The target is a protein tyrosine phosphatase from Otomorpha, a large group of bony fishes; enzymes of this family remove phosphate groups from tyrosines on other proteins. The chain used here may be only one domain of it.

Target sequence: MQVQMAVSQITPTLYLSGIDAALNRAAITSRHITLIVNATVEHISPDYTGVECIRVPVLDQPHASLSEHFDPVAERIHDNKTGNTLVHCTAGRSRSASLVMAYLMKFKGATLLQAHHWVLEARPFIRPNAGFWRQLLEYERRLHGKNSVRMVATSLGVLPEAIDVNKGSEYCLNV

The binder is a nanobody of 112 residues, numbered in order along the chain rather than by an antibody scheme.

Starting binder sequence: EVQLVESGGGLVQAGGSLRLSCVASGITSGINMAAWYRQPPGNERDWVATISNLFIYYADSVKGRFTVSRDNAKNTLYLQMNSLEPEDTATYYCWDMRRDIWGQGTLVTVSS

Predicted structure:
Amino acid sequence: MQVQMAVSQITPTLYLSGIDAALNRAAITSRHITLIVNATVEHISPDYTGVECIRVPVLDQPHASLSEHFDPVAERIHDNKTGNTLVHCTAGRSRSASLVMAYLMKFKGATLLQAHHWVLEARPFIRPNAGFWRQLLEYERRLHGKNSVRMVATSLGVLPEAIDVNKGSEYCLNV
Amino acid sequence: EVQLVESGGGLVQAGGSLRLSCVASGITSGINMAAWYRQPPGNERDWVATISNLFIYYADSVKGRFTVSRDNAKNTLYLQMNSLEPEDTATYYCWDMRRDIWGQGTLVTVSS
């Protein structure tokens, strides 16, 4: 089964994907999508009847500023009461995953660690870039006053690590 | 309609044990990602433990004393609480994360 066509359901009303599913009219209509969040510079959203598209034109690079979009995107996801929401980028691994994790922290009260696990369970190959991780850490601190994740230097680069988690929660180091 | 109901709370002496249950009704696919939280009297709700298909982890404050588990055949999440301390006194809630539903809570009181 080819995972790049996959649409991952995050909540009863929220979906995460790459570009292929966003371009598939049947995938959009069968899921009653009324809001698409297009987190790319490189793709244009089709004009689907009854579907609003908002654009978050950010490159998947560590220095790109995704965090200025966390609040407005999360609020739009939360406020969509007319149907379901799809958040996508090109691969559905970094930009869109990060926006979804920000939403889960803001409106579901998840810690960053919980938000990451939540999205991983639904879409195991997500991998936000290190800059987006730092932006998510800053967002968690602002929302909740503390962090559940820290960035640590390793032989494989700067990676996230769980904070204050009892034994056996080293999955962040193995991502 | 999907509902979560916690049970198993009560009064227990310090050092004692309780097993909390969280039963999901109206579902067919089990509870696959869930958490336990607790709210001490007059305080905010605190995270206790998370369980999913891939991960099980606990707050430092319950280290080695609490065990979360589930029984998919019964759509039930459990929290085994051992070596209870007065600081564990709280209303305990379960959260089905993917469905975004919470139970109504069960009160645990630990007396010295």

The site centers on a target helix that offers Q114, H117, W118 and E121, a mix of polar, aromatic and acidic side chains. K108 lies to one side, V165 and N166 to another, and Q9 sits on a nearby strand. In the starting design, CDR2 and CDR3 make most of the contacts, with M33 of CDR1 between them. Each variant below changes the incumbent, the best design so far. All the structures are computed, and changes in binding are judged by how a structure prediction model rates the interface, not by experiment.

What happens when CDR2 and CDR3 change together, through Y58N and M97W? The variant is much less likely to bind, by the model, and the incumbent stays. In the incumbent, Y58 packs on the target's N166 and pairs with it backbone to backbone, while M97 packs on the target's Q114 and W118. The variant has no reliable modelled pose, so its new contacts are unknown. Tryptophan is bulkier than methionine and may crowd this spot, but the two mutations can't be separated.

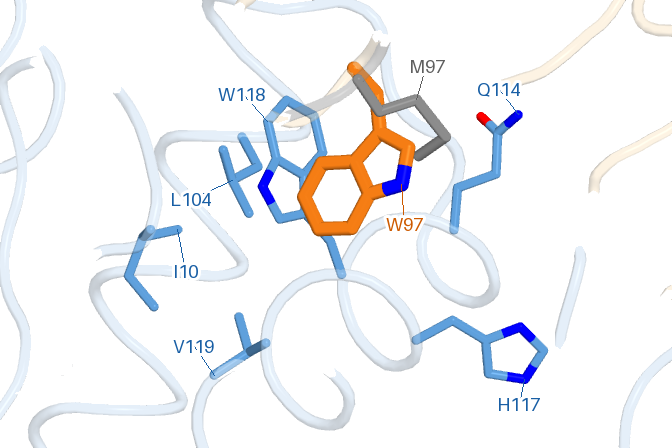
M97W laid onto the earlier design's pose, with the old side chain in gray, the new one in orange and target residues including Q114, H117 and W118 in blue. Only one of the repeated predictions is pictured each time, with dashes for its possible hydrogen bonds; the text follows the consensus of the predictions, so the two can differ.

Can the tip of CDR2 take N53K and L54H? This pair is disfavored by the calculation, and the incumbent stays. N53 only grazes the target's E121, whereas L54 packs on it and also makes a backbone H-bond to it. The variant's pose is too uncertain to read, so the contacts don't explain the result.

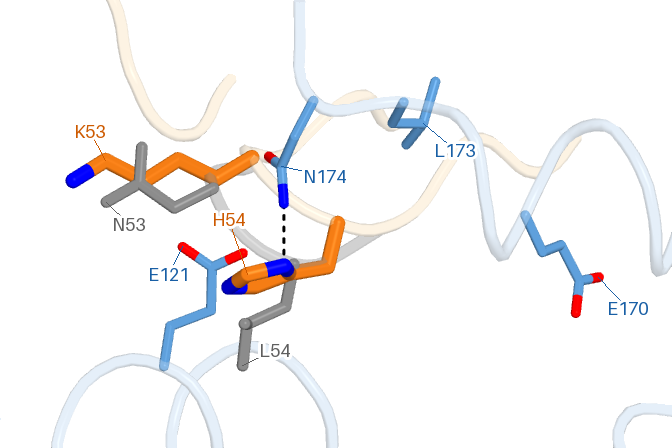
N53K and L54H, with target residues E121, E170, L173 and N174.

How does the design respond to I31L in CDR1 and F55Y in CDR2? Predicted affinity decreases, and the incumbent is kept. I31 has no steady contact with the target, while F55 packs on the target's H117 and L120. Tyrosine adds a polar hydroxyl to that ring, which may sit poorly near a leucine, though no dependable pose is there to confirm it.

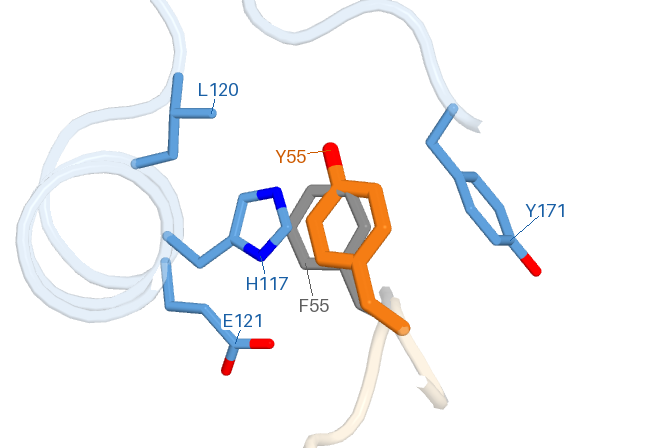
F55Y, with target residues H117, L120, E121 and Y171.

What do S52R in CDR2 and R98T in CDR3 do? Predicted affinity decreases sharply, so the incumbent remains. S52 packs on the target's E121 and H-bonds to it, and R98 reaches across to H-bond to the backbone of the target's Q9. Arginine's charge should suit E121, but it is far larger than serine and may not fit. With the new pose unclear, that is only a guess.

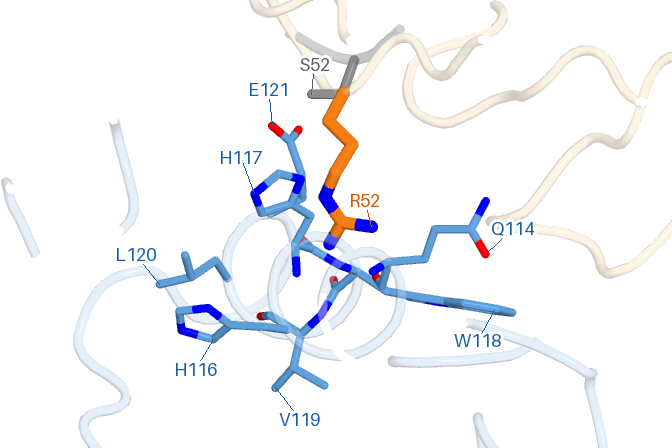
S52R laid onto the earlier design's pose, with target residues including Q114, H117, W118 and E121.

What about a different pair at the tip of CDR2, N53M and L54R? This variant is more likely to bind, by the model, and becomes the incumbent. M53 now makes a backbone H-bond to the target's E121. R54 keeps its own backbone H-bond there and adds a backbone pairing with the target's Y171, while Y58 loses its packing on N166. These gains run through the binder's backbone, so they don't show what the new side chains contribute.

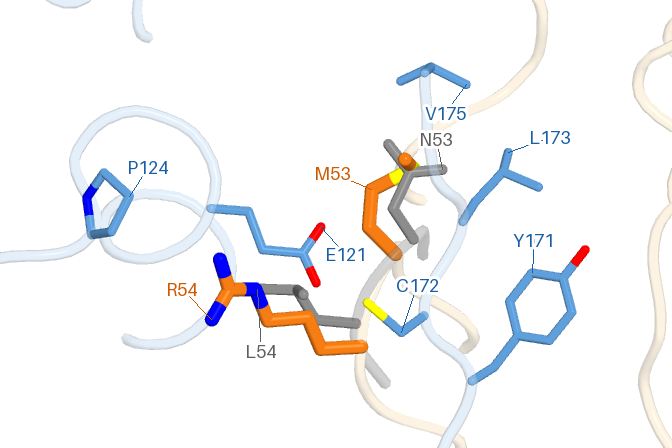
N53M and L54R, with target residues including E121, P124 and Y171.

Would charge work in the middle of the interface, with M33R in CDR1 and W95D in CDR3? The calculation strongly disfavors it, and the incumbent stays. M33 packs on the target's H117 and W118; W95 packs on K108, A110 and W118. Both mutations put a charge where a largely nonpolar side chain had covered W118, a likely cost, although the variant's own pose can't be trusted.

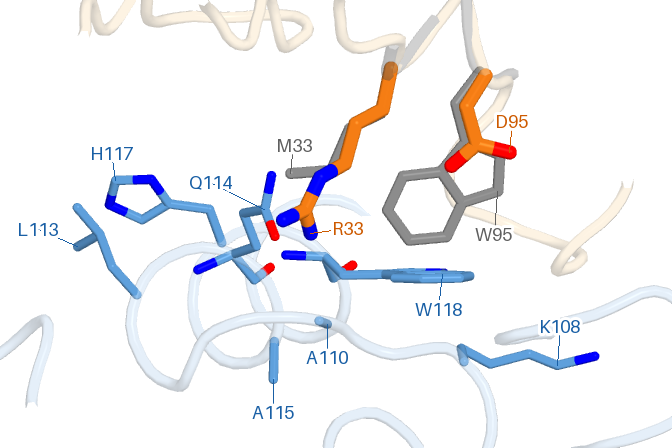
M33R and W95D laid onto the earlier design's pose, with target residues including K108, A110, H117 and W118.

Can a small acid replace a large ring in CDR2, through Y57D alone? Here the variant is less likely to bind, by the model, and the incumbent holds. Y57 packs on the target's L113 and H117 and H-bonds to H117. D57 keeps that H-bond and packs on Q114 and H117, but the binder shifts. M33 loses its packing on H117, Y37 its H-bond to Q114, and W47 its packing on V165. W47 now packs on Q114 and D60 forms a salt bridge with the target's K146, which is apparently not enough to compensate.

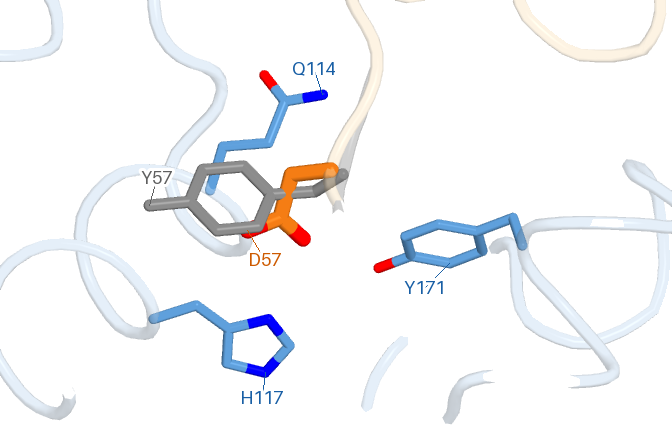
Y57D, with the old binder laid onto the new pose and target residues Q114, H117 and Y171.

What follows from M33I in CDR1 and R98F in CDR3? Predicted affinity increases by a wide margin, and this variant is the new incumbent. I33 packs on the target's H117 and W118, just as M33 did. R98, which by now packs on the target's A122, gives way to F98, which packs on Q9, I10, T11 and P12. A nonpolar ring probably suits I10 and P12 better than a charged chain does, though the mutations came together. R54 loses its backbone H-bond to E121.

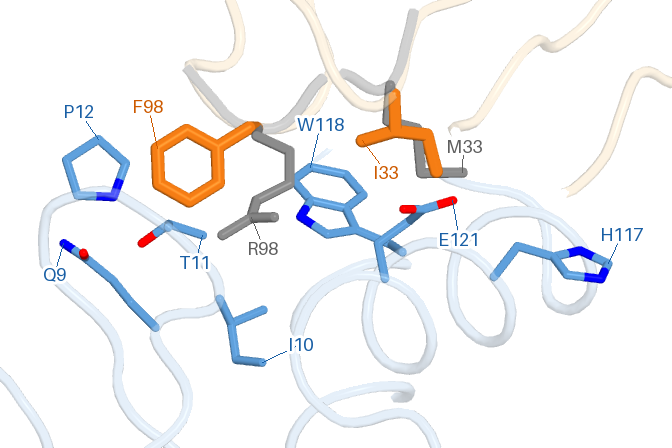
M33I and R98F, with target residues Q9, I10, T11, P12, H117, W118 and E121.

Do Y57R in CDR2 and D100Y in CDR3 help? They are heavily disfavored by the calculation, and the incumbent is unchanged. Y57 packs on the target's L113, H117, V165 and K167 and H-bonds to H117; R57 finds no steady contact. D100 forms a salt bridge with the target's K108, whereas Y100 H-bonds to H116 and packs on R127 in a different pose. Losing the acid that pairs with K108 is a plausible part of the cost.

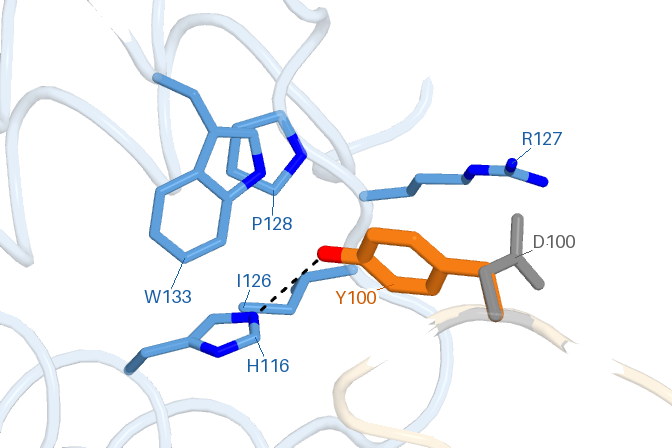
D100Y, with the old binder laid onto the new pose and target residues including H116, R127 and W133.

What do two arginines bring, N32R in CDR1 and M53R in CDR2? The model rates this variant more likely to bind, and it takes over as the incumbent. N32 hardly meets the target's E121, but R32 packs on it, forms a salt bridge with it and H-bonds to the backbone of Q9. M53 had packing and a backbone H-bond at E121; R53 has a salt bridge with E121 and a side-chain H-bond to its backbone. Positive charge facing an acid is the likely benefit, even though S52 loses its H-bond to E121.

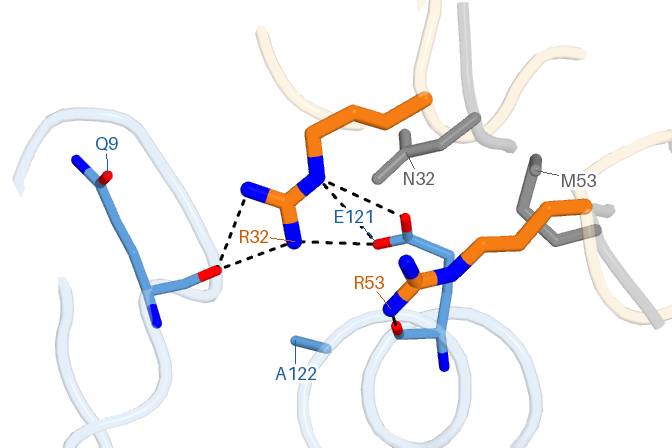
N32R and M53R, with target residues Q9, E121 and A122.

How much rests on the CDR3 tryptophan, tested by W95V alone? Predicted affinity falls steeply, and the incumbent stays. W95 packs on the target's W118, and V95 has no steady contact at all. The pose shifts: R32 loses its packing and salt bridge at E121, and Y37 its H-bond to Q114. S52, R54 and F55 pick up contacts with E121, but the balance is still poor. Valine is probably too small to replace the aromatic surface.

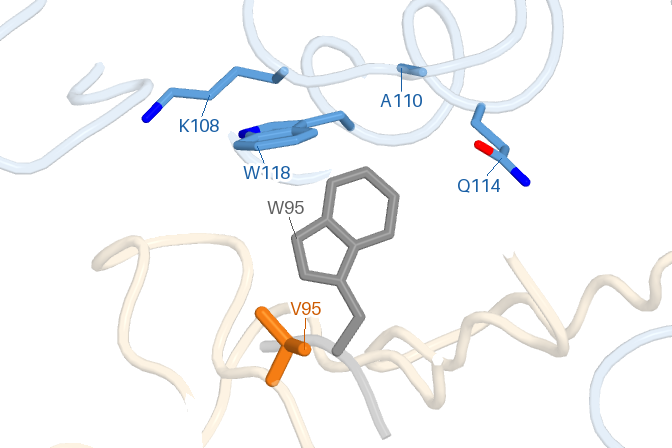
W95V, with target residues K108, A110, Q114 and W118.

Is there something to gain from I56Y in CDR2? Predicted affinity stays about the same, so the incumbent is kept. I56 packs on the target's G168 and pairs with it backbone to backbone. Y56 keeps both contacts, packs on E170 and H-bonds to the backbone of S169. The contacts don't explain why these additions bring no predicted gain.

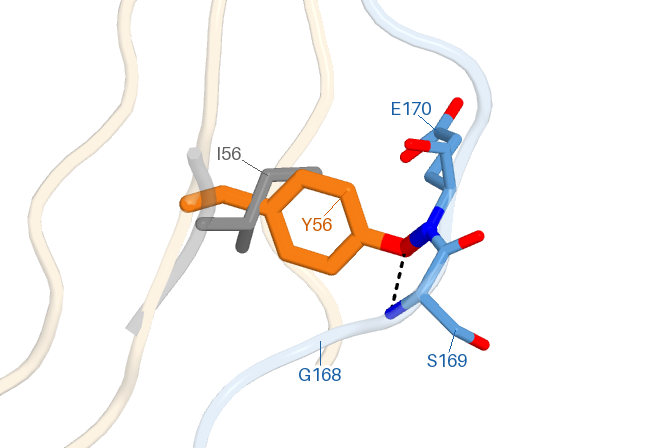
I56Y, with target residues G168, S169 and E170.

What if the neighboring CDR3 side chains become larger rings, through M97F and F98W? The variant is far less likely to bind, by the model, and the incumbent stands. M97 packs on the target's Q114 and W118, F98 on Q9 through P12. The extra bulk may not fit, but without a trustworthy pose neither mutation can be singled out.

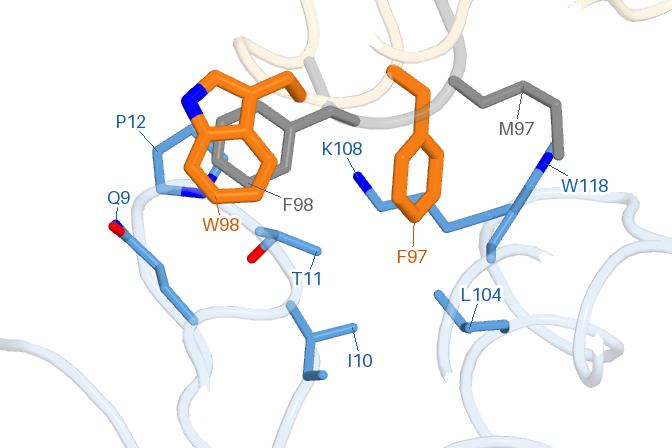
M97F and F98W, with target residues including I10, P12, K108 and W118.

What does Y57D do now that R32, I33, R53 and F98 surround it? This time it is favored by the calculation, and it joins the incumbent. Y57 packs on the target's H117, V165 and K167; D57 trades that packing for an H-bond to H117. The small acid may suit the histidine, and here no other contacts are lost. The opposite outcome in the earlier background shows that this mutation depends on its surroundings.

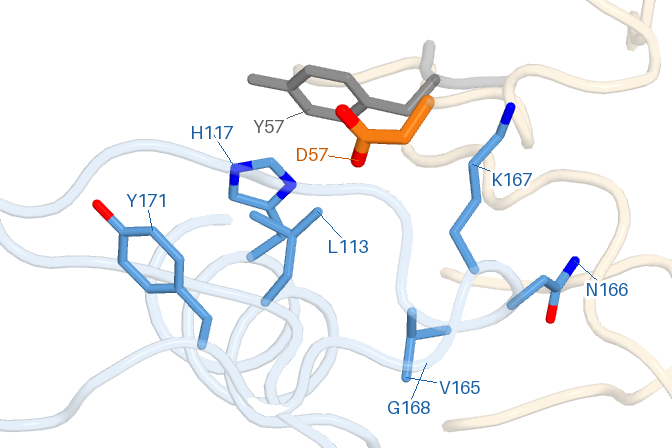
Y57D, with target residues including H117, V165 and K167.

Will conservative changes do in CDR3, with F98L and D100E? Predicted affinity drops sharply, and the incumbent remains. E100 keeps both the packing and the salt bridge with the target's K108. L98, however, leaves Q9 through P12 and packs on W118. The pose shifts as well, costing R32 its H-bond to the backbone of Q9, while new contacts from I33, E44 and W47 don't make up for it. Leucine is probably too small to cover what phenylalanine covers, though the pair isn't split.

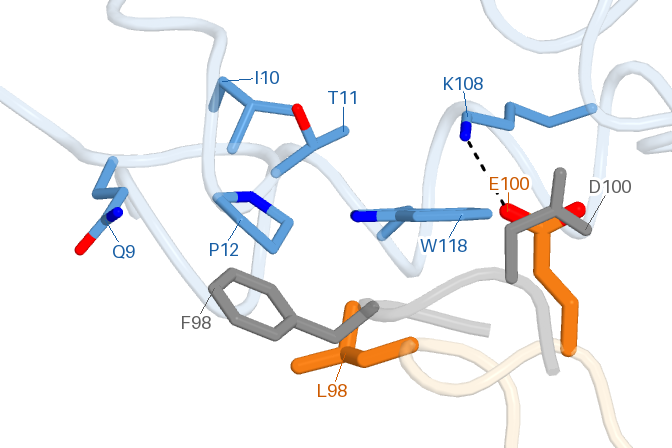
F98L and D100E, with target residues Q9, I10, T11, P12, K108 and W118.

Can histidines serve at A35H in CDR1 and F55H in CDR2? The calculation disfavors them by a large margin, and the incumbent stays. A35 scarcely reaches the target's Q114, and H35 packs on it. F55 packs on H117 and L120, but H55 has no steady contact. T50 also loses its H-bond to Q114, and W95 its packing on K108 and W118. Histidine is more polar than phenylalanine, perhaps a poor match for L120.

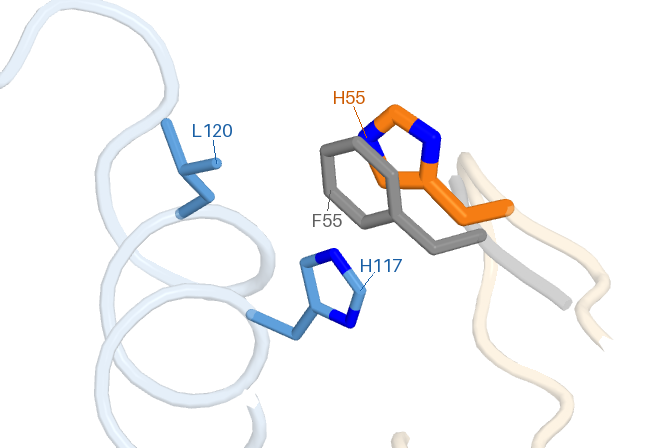
F55H, with target residues H117 and L120.

What if CDR2 and CDR3 change through R53Y and F98G? The variant is much less likely to bind, by the model, and the incumbent is retained. Y53 packs on the target's E121 and makes a backbone H-bond to it, but the salt bridge is gone, and R32 loses its own as well. S52 regains an H-bond to E121. G98 has no side chain to cover I10, T11 and P12, which it now only brushes. Lost charge and lost surface may both count.

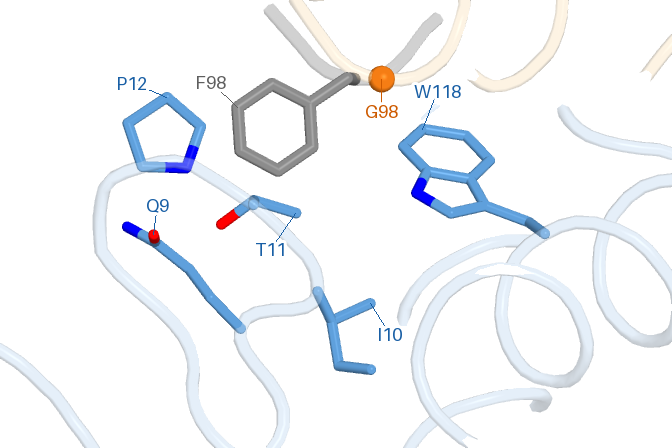
F98G, with target residues Q9, I10, T11, P12 and W118.

The best design is therefore the incumbent that carries N32R, M33I, N53R, L54R, Y57D and R98F. The model expects it to bind far better than the starting design does.

Best binder sequence: EVQLVESGGGLVQAGGSLRLSCVASGITSGIRIAAWYRQPPGNERDWVATISRRFIDYADSVKGRFTVSRDNAKNTLYLQMNSLEPEDTATYYCWDMFRDIWGQGTLVTVSS

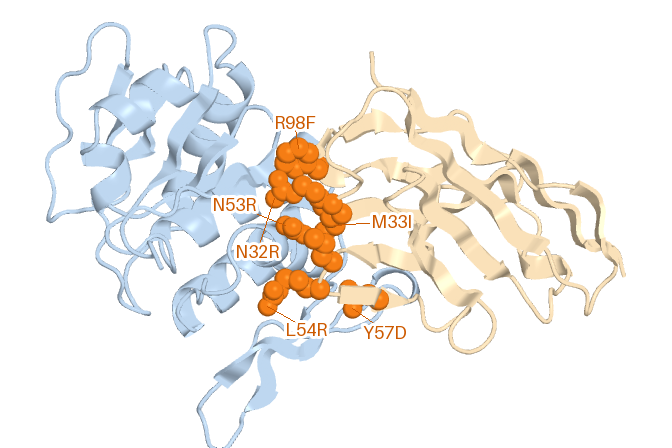
The whole complex, with the target in pale blue, the binder in pale orange and the side chains that differ from the start as orange spheres.

What does this target want from a binder? The predictions favor an aromatic core in CDR3. W95 covers W118 and is the best-supported position, since W95V fails by itself. At 98, phenylalanine is favored over the target's Q9 to P12 stretch; leucine, tryptophan and glycine all do much worse, though always beside a second mutation. M97 is best left alone, as both larger rings tried there belong to failing pairs. An acid at 100 suits K108: aspartate is the safe choice, and glutamate keeps the salt bridge but is untested alone.

Around E121, the predictions favor arginine at 32 and 53, which arrive together, while S52 seems better kept small. Arginine at 54 comes in with a favored pair, but its own share is unknown. F55 should probably stay phenylalanine against H117 and L120, since tyrosine and histidine both appear in disfavored pairs. A nonpolar side chain at 33, isoleucine or methionine, fits over H117 and W118. Aspartate at 57 is favored only in the later background, and 56 tolerates change without reward.

The things to avoid, as far as these predictions go, are charge in place of the nonpolar cover on W118, small or polar replacements for the key rings, and the assumption that more contacts mean stronger predicted binding.